# A nanobody against the strands and helices of a DUF5659 domain

The target was a DUF5659 domain-containing protein from the Microgenomates group, possibly just one domain of it. The site ran from its β-strands across a hydrophobic patch to the neighbouring helices and C-terminal tail.

Target sequence: MKMQDEYFKTSDICLAAFLLTKGINFVGINKDSSKRATFLFTRNNECQSLVDDFSQMQASVEPLSFHNAMKRLKQLLYLNG

Starting nanobody (VHH): QVQLQESGGGLVQAGGSLRLSCAASGRTDSLFLAGWFRQAPGKEREFVAAVFLRIGNTYNADSVKGRFTISRDNAKNTVSLQMNSLKPEDTAVYYCAAIGFRPGSGGLLTYWGQGTQVTVSS

Modelled complex:
């Protein structure tokens, strides 16, 4: 039996903030040796549907919730040493 | 919604060790980050250590690097802080904190424990 990837990954903070705003479970931030941050979310059908909506310019959000999500993701980036 | 319960504080001589534990209960499935802060009398609360609960990445304040280790046990919904080579300057109330999502809004919620006293005598 082969393991499926557990997490959806993106370096696009806009997409990450969108997923946060829609309530997809945030898992964390991972940095590689180049210090590029990757945002991690639980992988499921709801997440994939939202990613598809986003890529097709069909997504919508409440503006203040989205702004706050962006702000929080930026703050979380400062936790990495 | 989420309750945090600290344990393991106490009195210890300088150079000694203590292990703090923080047990989470309630709706814990949205929590993604947990950690420890501390506050000495007359000082501001300061960050000590944190861990991303699902991926295990950890972070420590410079003042405790090499001496304190944060760890998590997801099966028990606990986060622990191993404190070695304790100094009188580590004397403080230690607070567990956890961060999760506010259901339905995409916002973040921070939960705090009641605190546990750590006293390091010289």

Residues are numbered sequentially along each chain, not by an antibody scheme. All structures and binding outcomes here are computer predictions, not measurements.

In the starting model, the binder's CDR1 set Phe32 against target Phe26 and Leu76, and Leu33 against Leu79. CDR2 covered the strands, with Phe52 on target Gly28, Arg54 on Val27 and Ile55 against Tyr7 and Leu40, while Tyr59 reached the tail at Leu79 and Asn80. From CDR3, Phe101 met target Leu20 and Phe26, and Leu108 lay along Arg72. Each design was made from, and compared with, the best one so far, called the parent. Mutations always refer to the binder.

## Around CDR2 and the target's strands

The first design combined D29T and F52E and was predicted to bind more weakly. In the parent, Asp29 had only grazed target Asn25, whereas Phe52 covered Gly28. The mutant could not be placed reliably. A glycine leaves the strand's backbone open to a flat ring, and a carboxylate is probably a poor substitute there, although the two mutations were not separated.

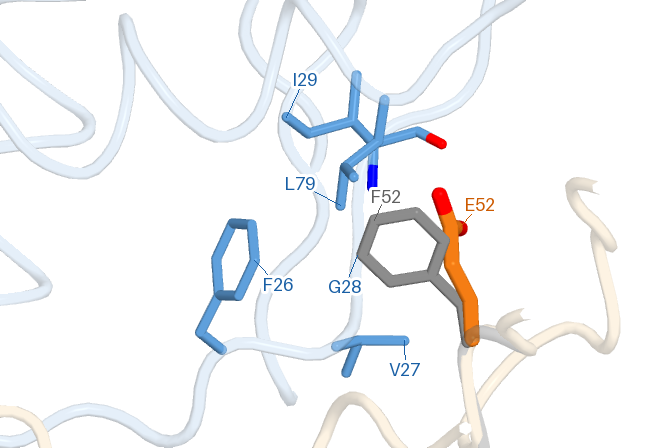
F52E laid onto the parent's pose near target Gly28 and Ile29, with the old side chain gray, the new one orange and target residues blue. These views use one predicted model apiece and draw its polar contacts as dashes; a bond that most other predictions lack is treated as absent in the text.

I55L with Y59R gave a predicted gain. Leu55 kept the isoleucine's contacts with target Tyr7 and Leu40 and added Val27 and Gly28, suggesting that moving the branch point one carbon outward suited the strand surface. Arg59 held on to target Asn80 but gave up Leu79. Elsewhere, binder Phe52 picked up target Ile29, and binder Leu108 reached Leu20. Both mutations were carried forward.

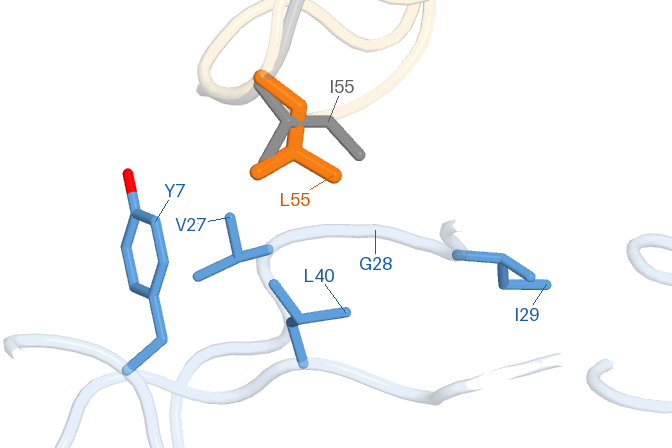
I55L beside target Tyr7, Val27, Gly28 and Leu40.

Together, L55A, R59Y and L109P were predicted to be very harmful. No dependable binding mode emerged. Position 59 merely returned to its starting tyrosine, and Leu109 had made no steady contact with the target. Alanine is probably too short to span target Tyr7, Val27 and Leu40, though proline may also have distorted CDR3.

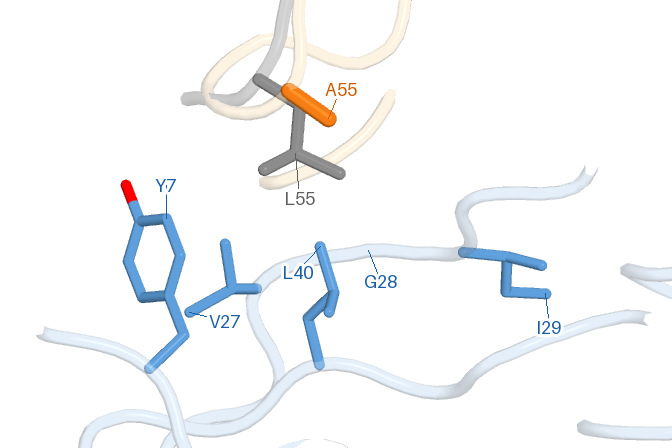
L55A among target Tyr7, Val27, Gly28 and Leu40.

With L33H, L55E, N57Y and G106K, the modelled interaction got much weaker. The parent's Leu33 had brushed target Leu76 and Leu79, its Gly106 had skimmed Leu20 and Thr21, and its Asn57 had hydrogen-bonded to the backbone of Ile29. The mutant's placement was uncertain, but a charge in Leu55's largely nonpolar seat and a bulky ring in place of that asparagine are both plausible liabilities.

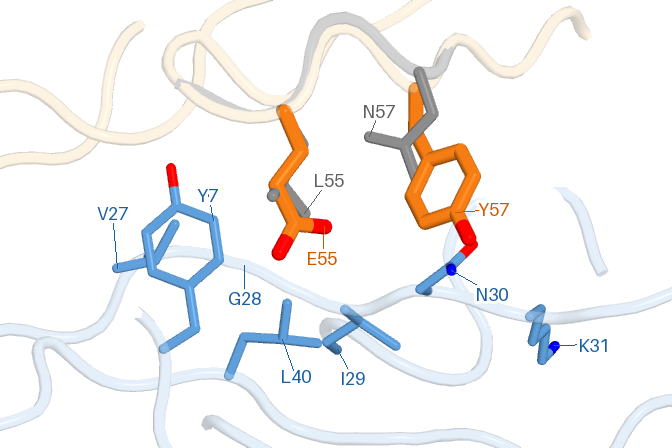
L55E and N57Y laid onto the parent's pose, with target Tyr7, Val27 to Lys31, and Leu40.

R54Y alone produced a large predicted loss. Arg54 had rested against target Val27, and with tyrosine the nanobody no longer settled convincingly on the target. That modest contact hardly explains so large an effect. Perhaps a rigid ring cannot follow the path taken by a flexible arginine.

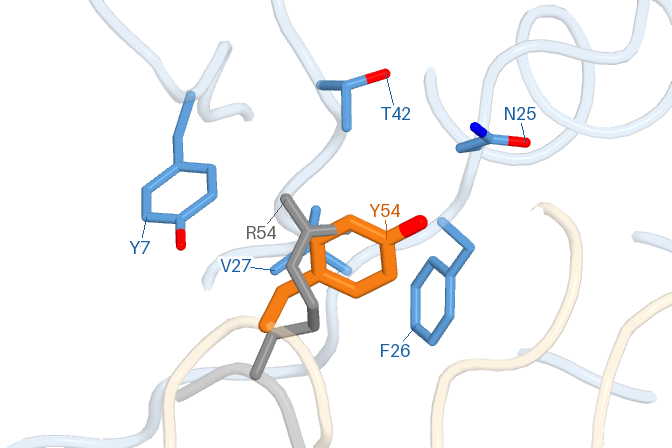
R54Y near target Tyr7, Val27 and Thr42.

A design carrying R54W, N57Y, F101L and T110E was predicted to bind far more weakly. It gave no trustworthy complex. Besides putting rings at both CDR2 positions, it shrank Phe101, which in this parent lay against target Leu20, Gly23 and Ile24, and replaced Thr110, a hydrogen-bond partner of target Arg72. Given the tyrosine result, Trp54 is a reasonable suspect, but any of the four could have contributed.

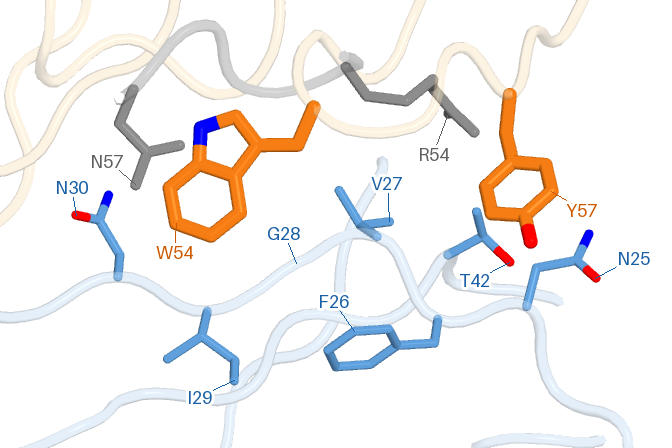
R54W and N57Y alongside target Val27, Ile29 and Thr42.

The single mutation L55M was predicted to diminish binding sharply. Leucine had fitted against target Tyr7, Val27, Gly28 and Leu40, while methionine left the binding mode unresolved. Hydrophobicity alone was apparently not enough. Since isoleucine and leucine were both accommodated, this surface seems to prefer a compact, branched side chain.

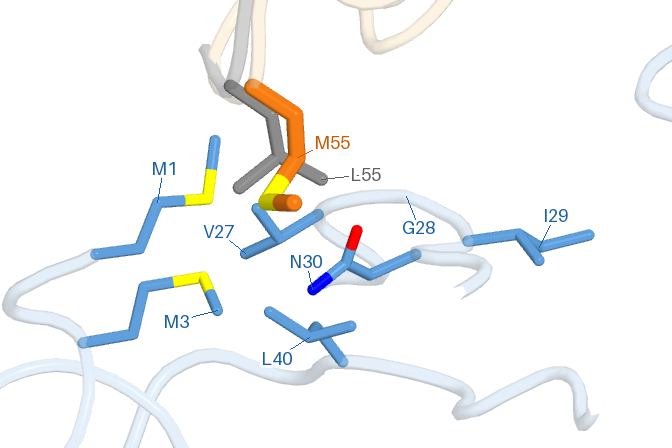
L55M with target Met1, Met3, Val27 to Asn30, and Leu40.

Combining F52L, L55F, N57S and F101Y led to a large predicted loss. All four positions had touched the target: Phe52 at Gly28 and Ile29, Leu55 across the strands, Asn57 at the Ile29 backbone, and Phe101 around Leu20. Each swap kept the broad chemical class while altering size or shape, which hints at a close steric fit. Without a reliable model of the mutant, the cause could not be narrowed down.

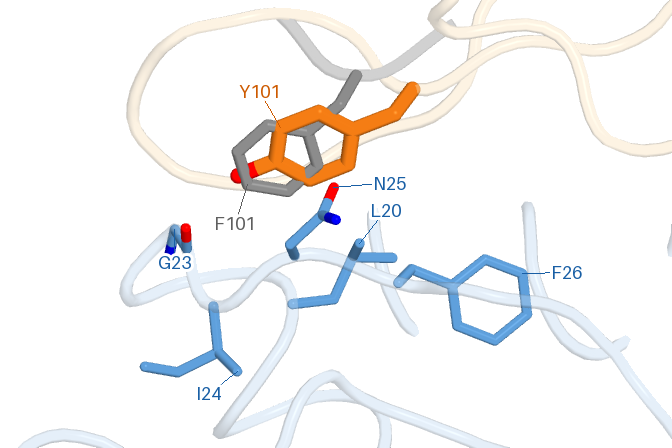
F101Y next to target Leu20, Gly23, Ile24 and Phe26.

## Around CDR3 and the helical face

F52Y, G106L and L108F were jointly predicted to boost binding. Tyr52 covered target Gly28 and Ile29 just as phenylalanine had. Leu106 exchanged the glycine's faint contact with target Leu20 and Thr21 for an equally faint one with Asn68. Phe108 stayed against target Leu20 and Arg72 and extended to Leu76, although the backbone hydrogen bond to Arg72 disappeared. The larger ring may have filled the helical surface better, but it was not tested alone. This design became the parent.

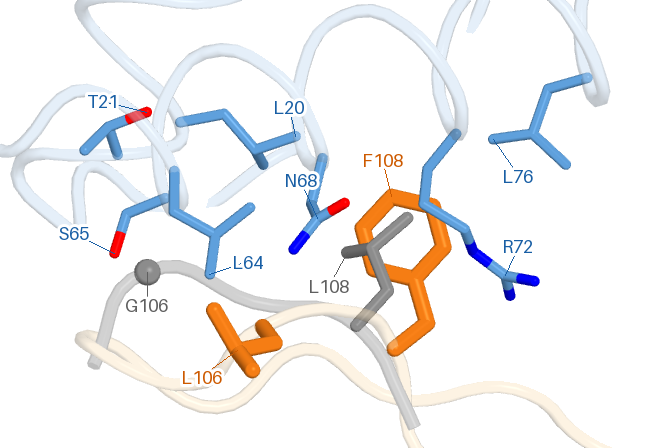
L108F and G106L facing target Leu20, Asn68, Arg72 and Leu76.

The modelled interaction got stronger with L31V, G100E, L106N and G107D. Positions 31 and 100 made no steady target contact before or after. Asn106 lay against target Thr21 and hydrogen-bonded to its backbone, and Asp107 formed a salt bridge with target Arg72, which the glycine had scarcely reached. These new polar contacts are the likeliest explanation, and all four mutations were kept.

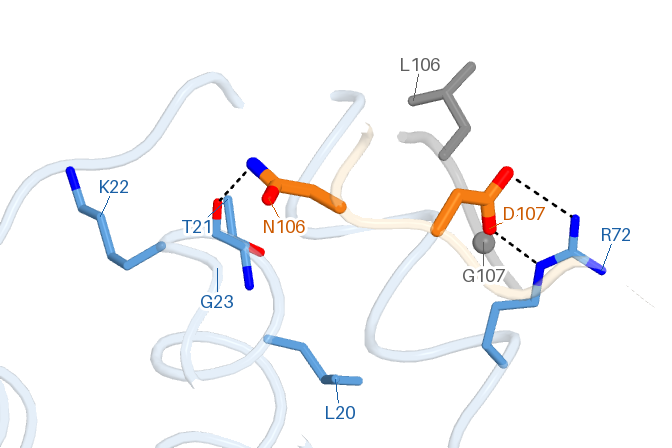
L106N and G107D near target Thr21 and Arg72, with the old binder laid onto the new pose.

Next came F32I, Y52Q, L55F and F101V, a set predicted to be strongly harmful. Ile32 retained target Phe26 and Leu76, and Gln52 even added a hydrogen bond to the Ile29 backbone, but the whole nanobody shifted. Phe55 kept target Leu40 while leaving Tyr7, Val27 and Gly28 for Met3 and Asn30, and Val101 touched Phe26 instead of Leu20, Gly23 and Asn25. The hydrogen bonds from binder Asn57 and Asn106 and the Asp107 salt bridge were lost. New contacts from binder Leu33, Arg54 and Arg59 evidently did not compensate.

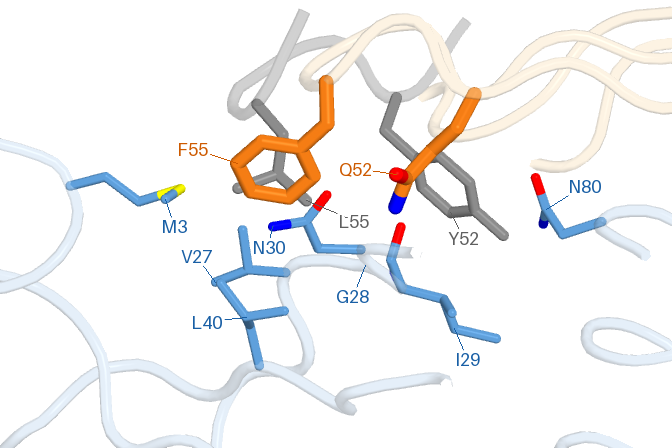
L55F and Y52Q with target Met3, Gly28, Ile29, Asn30 and Leu40.

Pairing L55E with N106F made the modelled interaction far weaker. The complex was too uncertain to interpret. Glutamate again brought charge to leucine's nonpolar seat, and phenylalanine has no side-chain donor for the hydrogen bond that Asn106 had made to target Thr21. Its bulk may also have been awkward there.

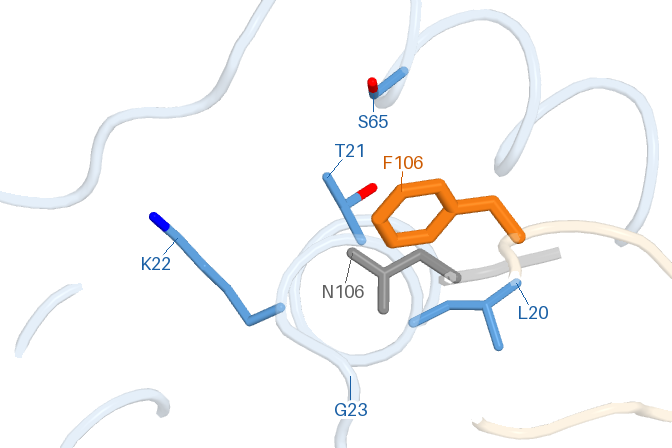
N106F beside target Leu20, Thr21 and Ser65.

On its own, N106V was predicted to be helpful. Valine gave up the hydrogen bond to target Thr21 and nestled against Leu20, Thr21 and Ala69, so a small hydrophobic group appears to be worth more here than that bond. The surrounding loop also engaged: the backbones of binder Gly104 and Ser105 hydrogen-bonded to target Ser65 and Asn68, respectively, and Phe101 reached Arg72. Meanwhile, binder Tyr52 let go of target Ile29, Phe101 of Gly23, and Phe108 of Leu20. Val106 passed into the new parent.

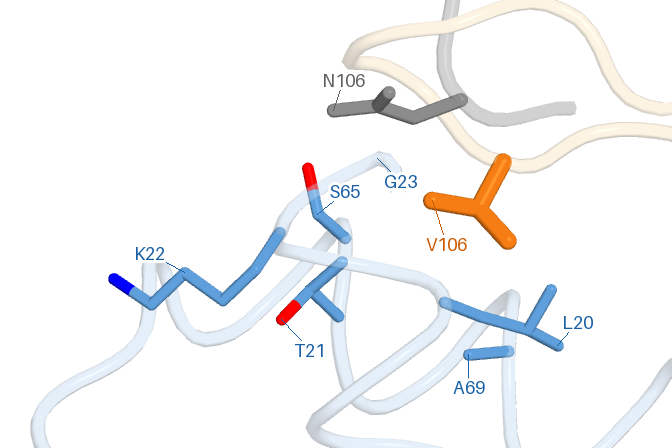
N106V among target Leu20, Thr21, Ser65 and Ala69.

## The polar rim and the hydrophobic centre

R54Q was predicted to be harmless, leaving binding about unchanged. In this parent, Arg54 formed a salt bridge with target Glu6, hydrogen-bonded to Thr42 and leaned on Val27. Glutamine preserved the Val27 contact and hydrogen-bonded to target Tyr7 instead. The charge therefore seems dispensable when a flexible polar side chain finds another partner. The parent kept its arginine.

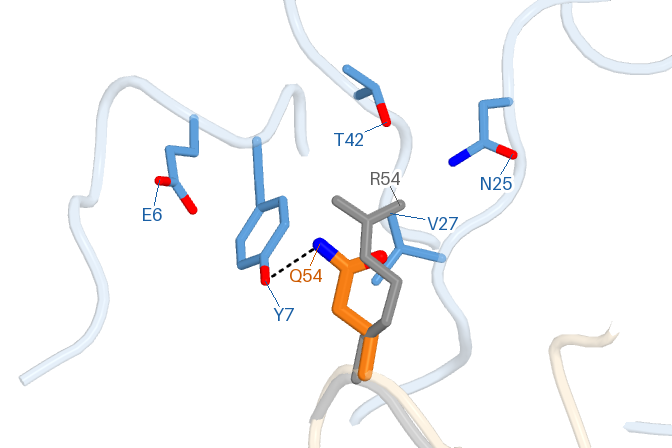
R54Q with target Glu6, Tyr7, Val27 and Thr42.

A large predicted loss followed from Y52F, R59S and F101R. Phe52, familiar from earlier parents, covered target Gly28 and Ile29. Ser59 kept a hydrogen bond to target Asn80 but lost Leu79. Arg101 stayed by target Leu20 and hydrogen-bonded to the backbones of Leu20 and Ile24, yet abandoned Phe26 and Arg72. The backbone bonds from binder Gly104 and Ser105 also vanished, as did Val106's contact with target Leu20. One reading is that the Phe101 ring helps seat the rest of CDR3.

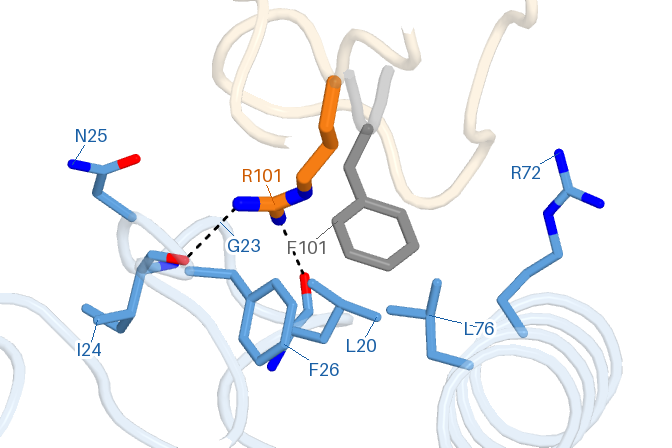
F101R near target Leu20, Ile24, Phe26 and Arg72.

The design with G104N, S105Q and F108E was predicted to bind much more weakly. It found no well-defined position on the target. Gly104 and Ser105 had bonded to target Ser65 and Asn68 through their backbones, so larger side chains offered no obvious benefit and may have changed the turn. Glutamate also removed the ring that had lain across target Arg72, Gln75 and Leu76, and any attraction to the arginine did not rescue the design.

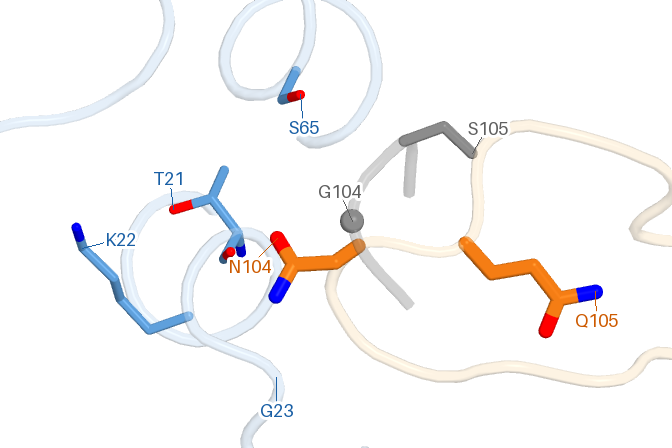
G104N and S105Q laid onto the parent's pose near target Thr21 and Ser65.

R54M plus G104T was predicted to diminish binding greatly. Met54 still touched target Val27 but lost the polar links to Glu6 and Thr42. Thr104 made no steady contact where glycine had bonded to target Ser65. Binder Ser105 also parted from target Asn68, Val106 from Leu20, and Phe101 from Arg72, despite new packing by binder Tyr52, Pro103 and Phe108. The turn may need glycine's backbone freedom, though the loss of polarity at 54 could matter as well.

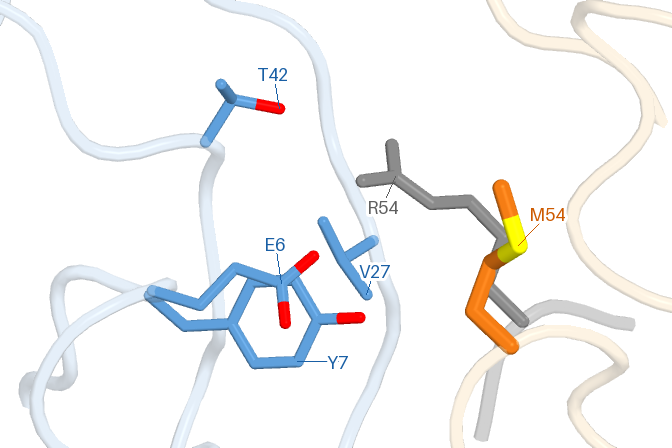
R54M beside target Glu6, Tyr7, Val27 and Thr42.

F32Y, F101D, G104R and F108L together were predicted to be very harmful. No credible complex was obtained. In the parent, the three phenylalanines had collectively covered target Leu20, Phe26, Arg72, Gln75 and Leu76. Aspartate would be a poor match for that largely hydrophobic centre, and arginine replaced the glycine in the turn, but the individual costs remain unknown.

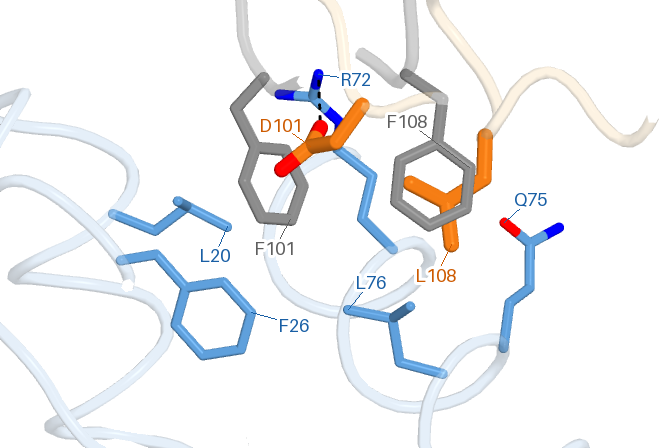
F101D and F108L with target Leu20, Phe26, Arg72, Gln75 and Leu76.

## The whole interface

The best design overall was the one that introduced Val106. Relative to the start, it carried L31V, F52Y, I55L, Y59R, G100E, G106V, G107D and L108F. It was predicted to bind far more tightly than the starting nanobody, and its interface was modelled with confidence.

Final sequence: QVQLQESGGGLVQAGGSLRLSCAASGRTDSVFLAGWFRQAPGKEREFVAAVYLRLGNTRNADSVKGRFTISRDNAKNTVSLQMNSLKPEDTAVYYCAAIEFRPGSVDFLTYWGQGTQVTVSS

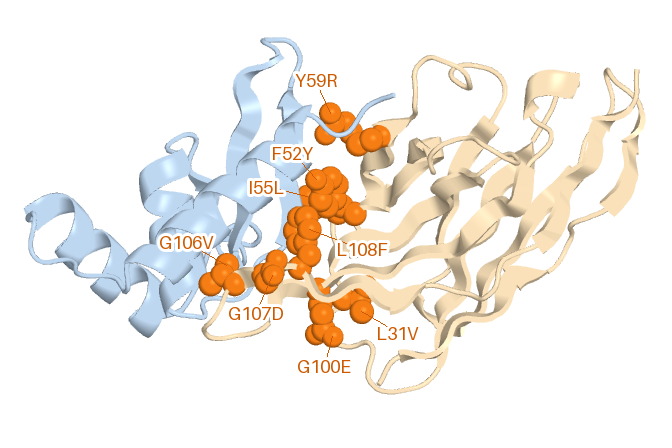
The whole final complex, with the target pale blue, the binder pale orange and side chains that differ from the start as orange spheres.

## What this target wants from a binder

At the centre, the predictions favor aromatic cover: binder Phe32 on target Phe26 and Leu76, Phe101 on Leu20, Phe26 and Arg72, and Phe108 on Arg72, Gln75 and Leu76.

Along the strands, they favor a branched aliphatic residue at binder position 55, with leucine in the best design, and a flexible polar one at 54, either arginine or glutamine. Single mutations support both preferences. The best design also kept a ring at 52 over target Gly28 and Asn57 bonded to the Ile29 backbone, while its Arg59 and framework Phe47 held the target's tail at Leu79 and Asn80.

On the helices, the clearest preference is for a small hydrophobic residue at binder position 106, where valine met target Leu20, Thr21 and Ala69. Less directly, the predictions favor an acid at 107 opposite target Arg72, and a Gly104–Ser105 turn whose backbone can reach Ser65 and Asn68.

They argue most directly against tyrosine at binder position 54 and methionine at 55. Charged residues at 55, 101 or 108, and anything larger than glycine at 104, also look best avoided, although those appeared only alongside other mutations.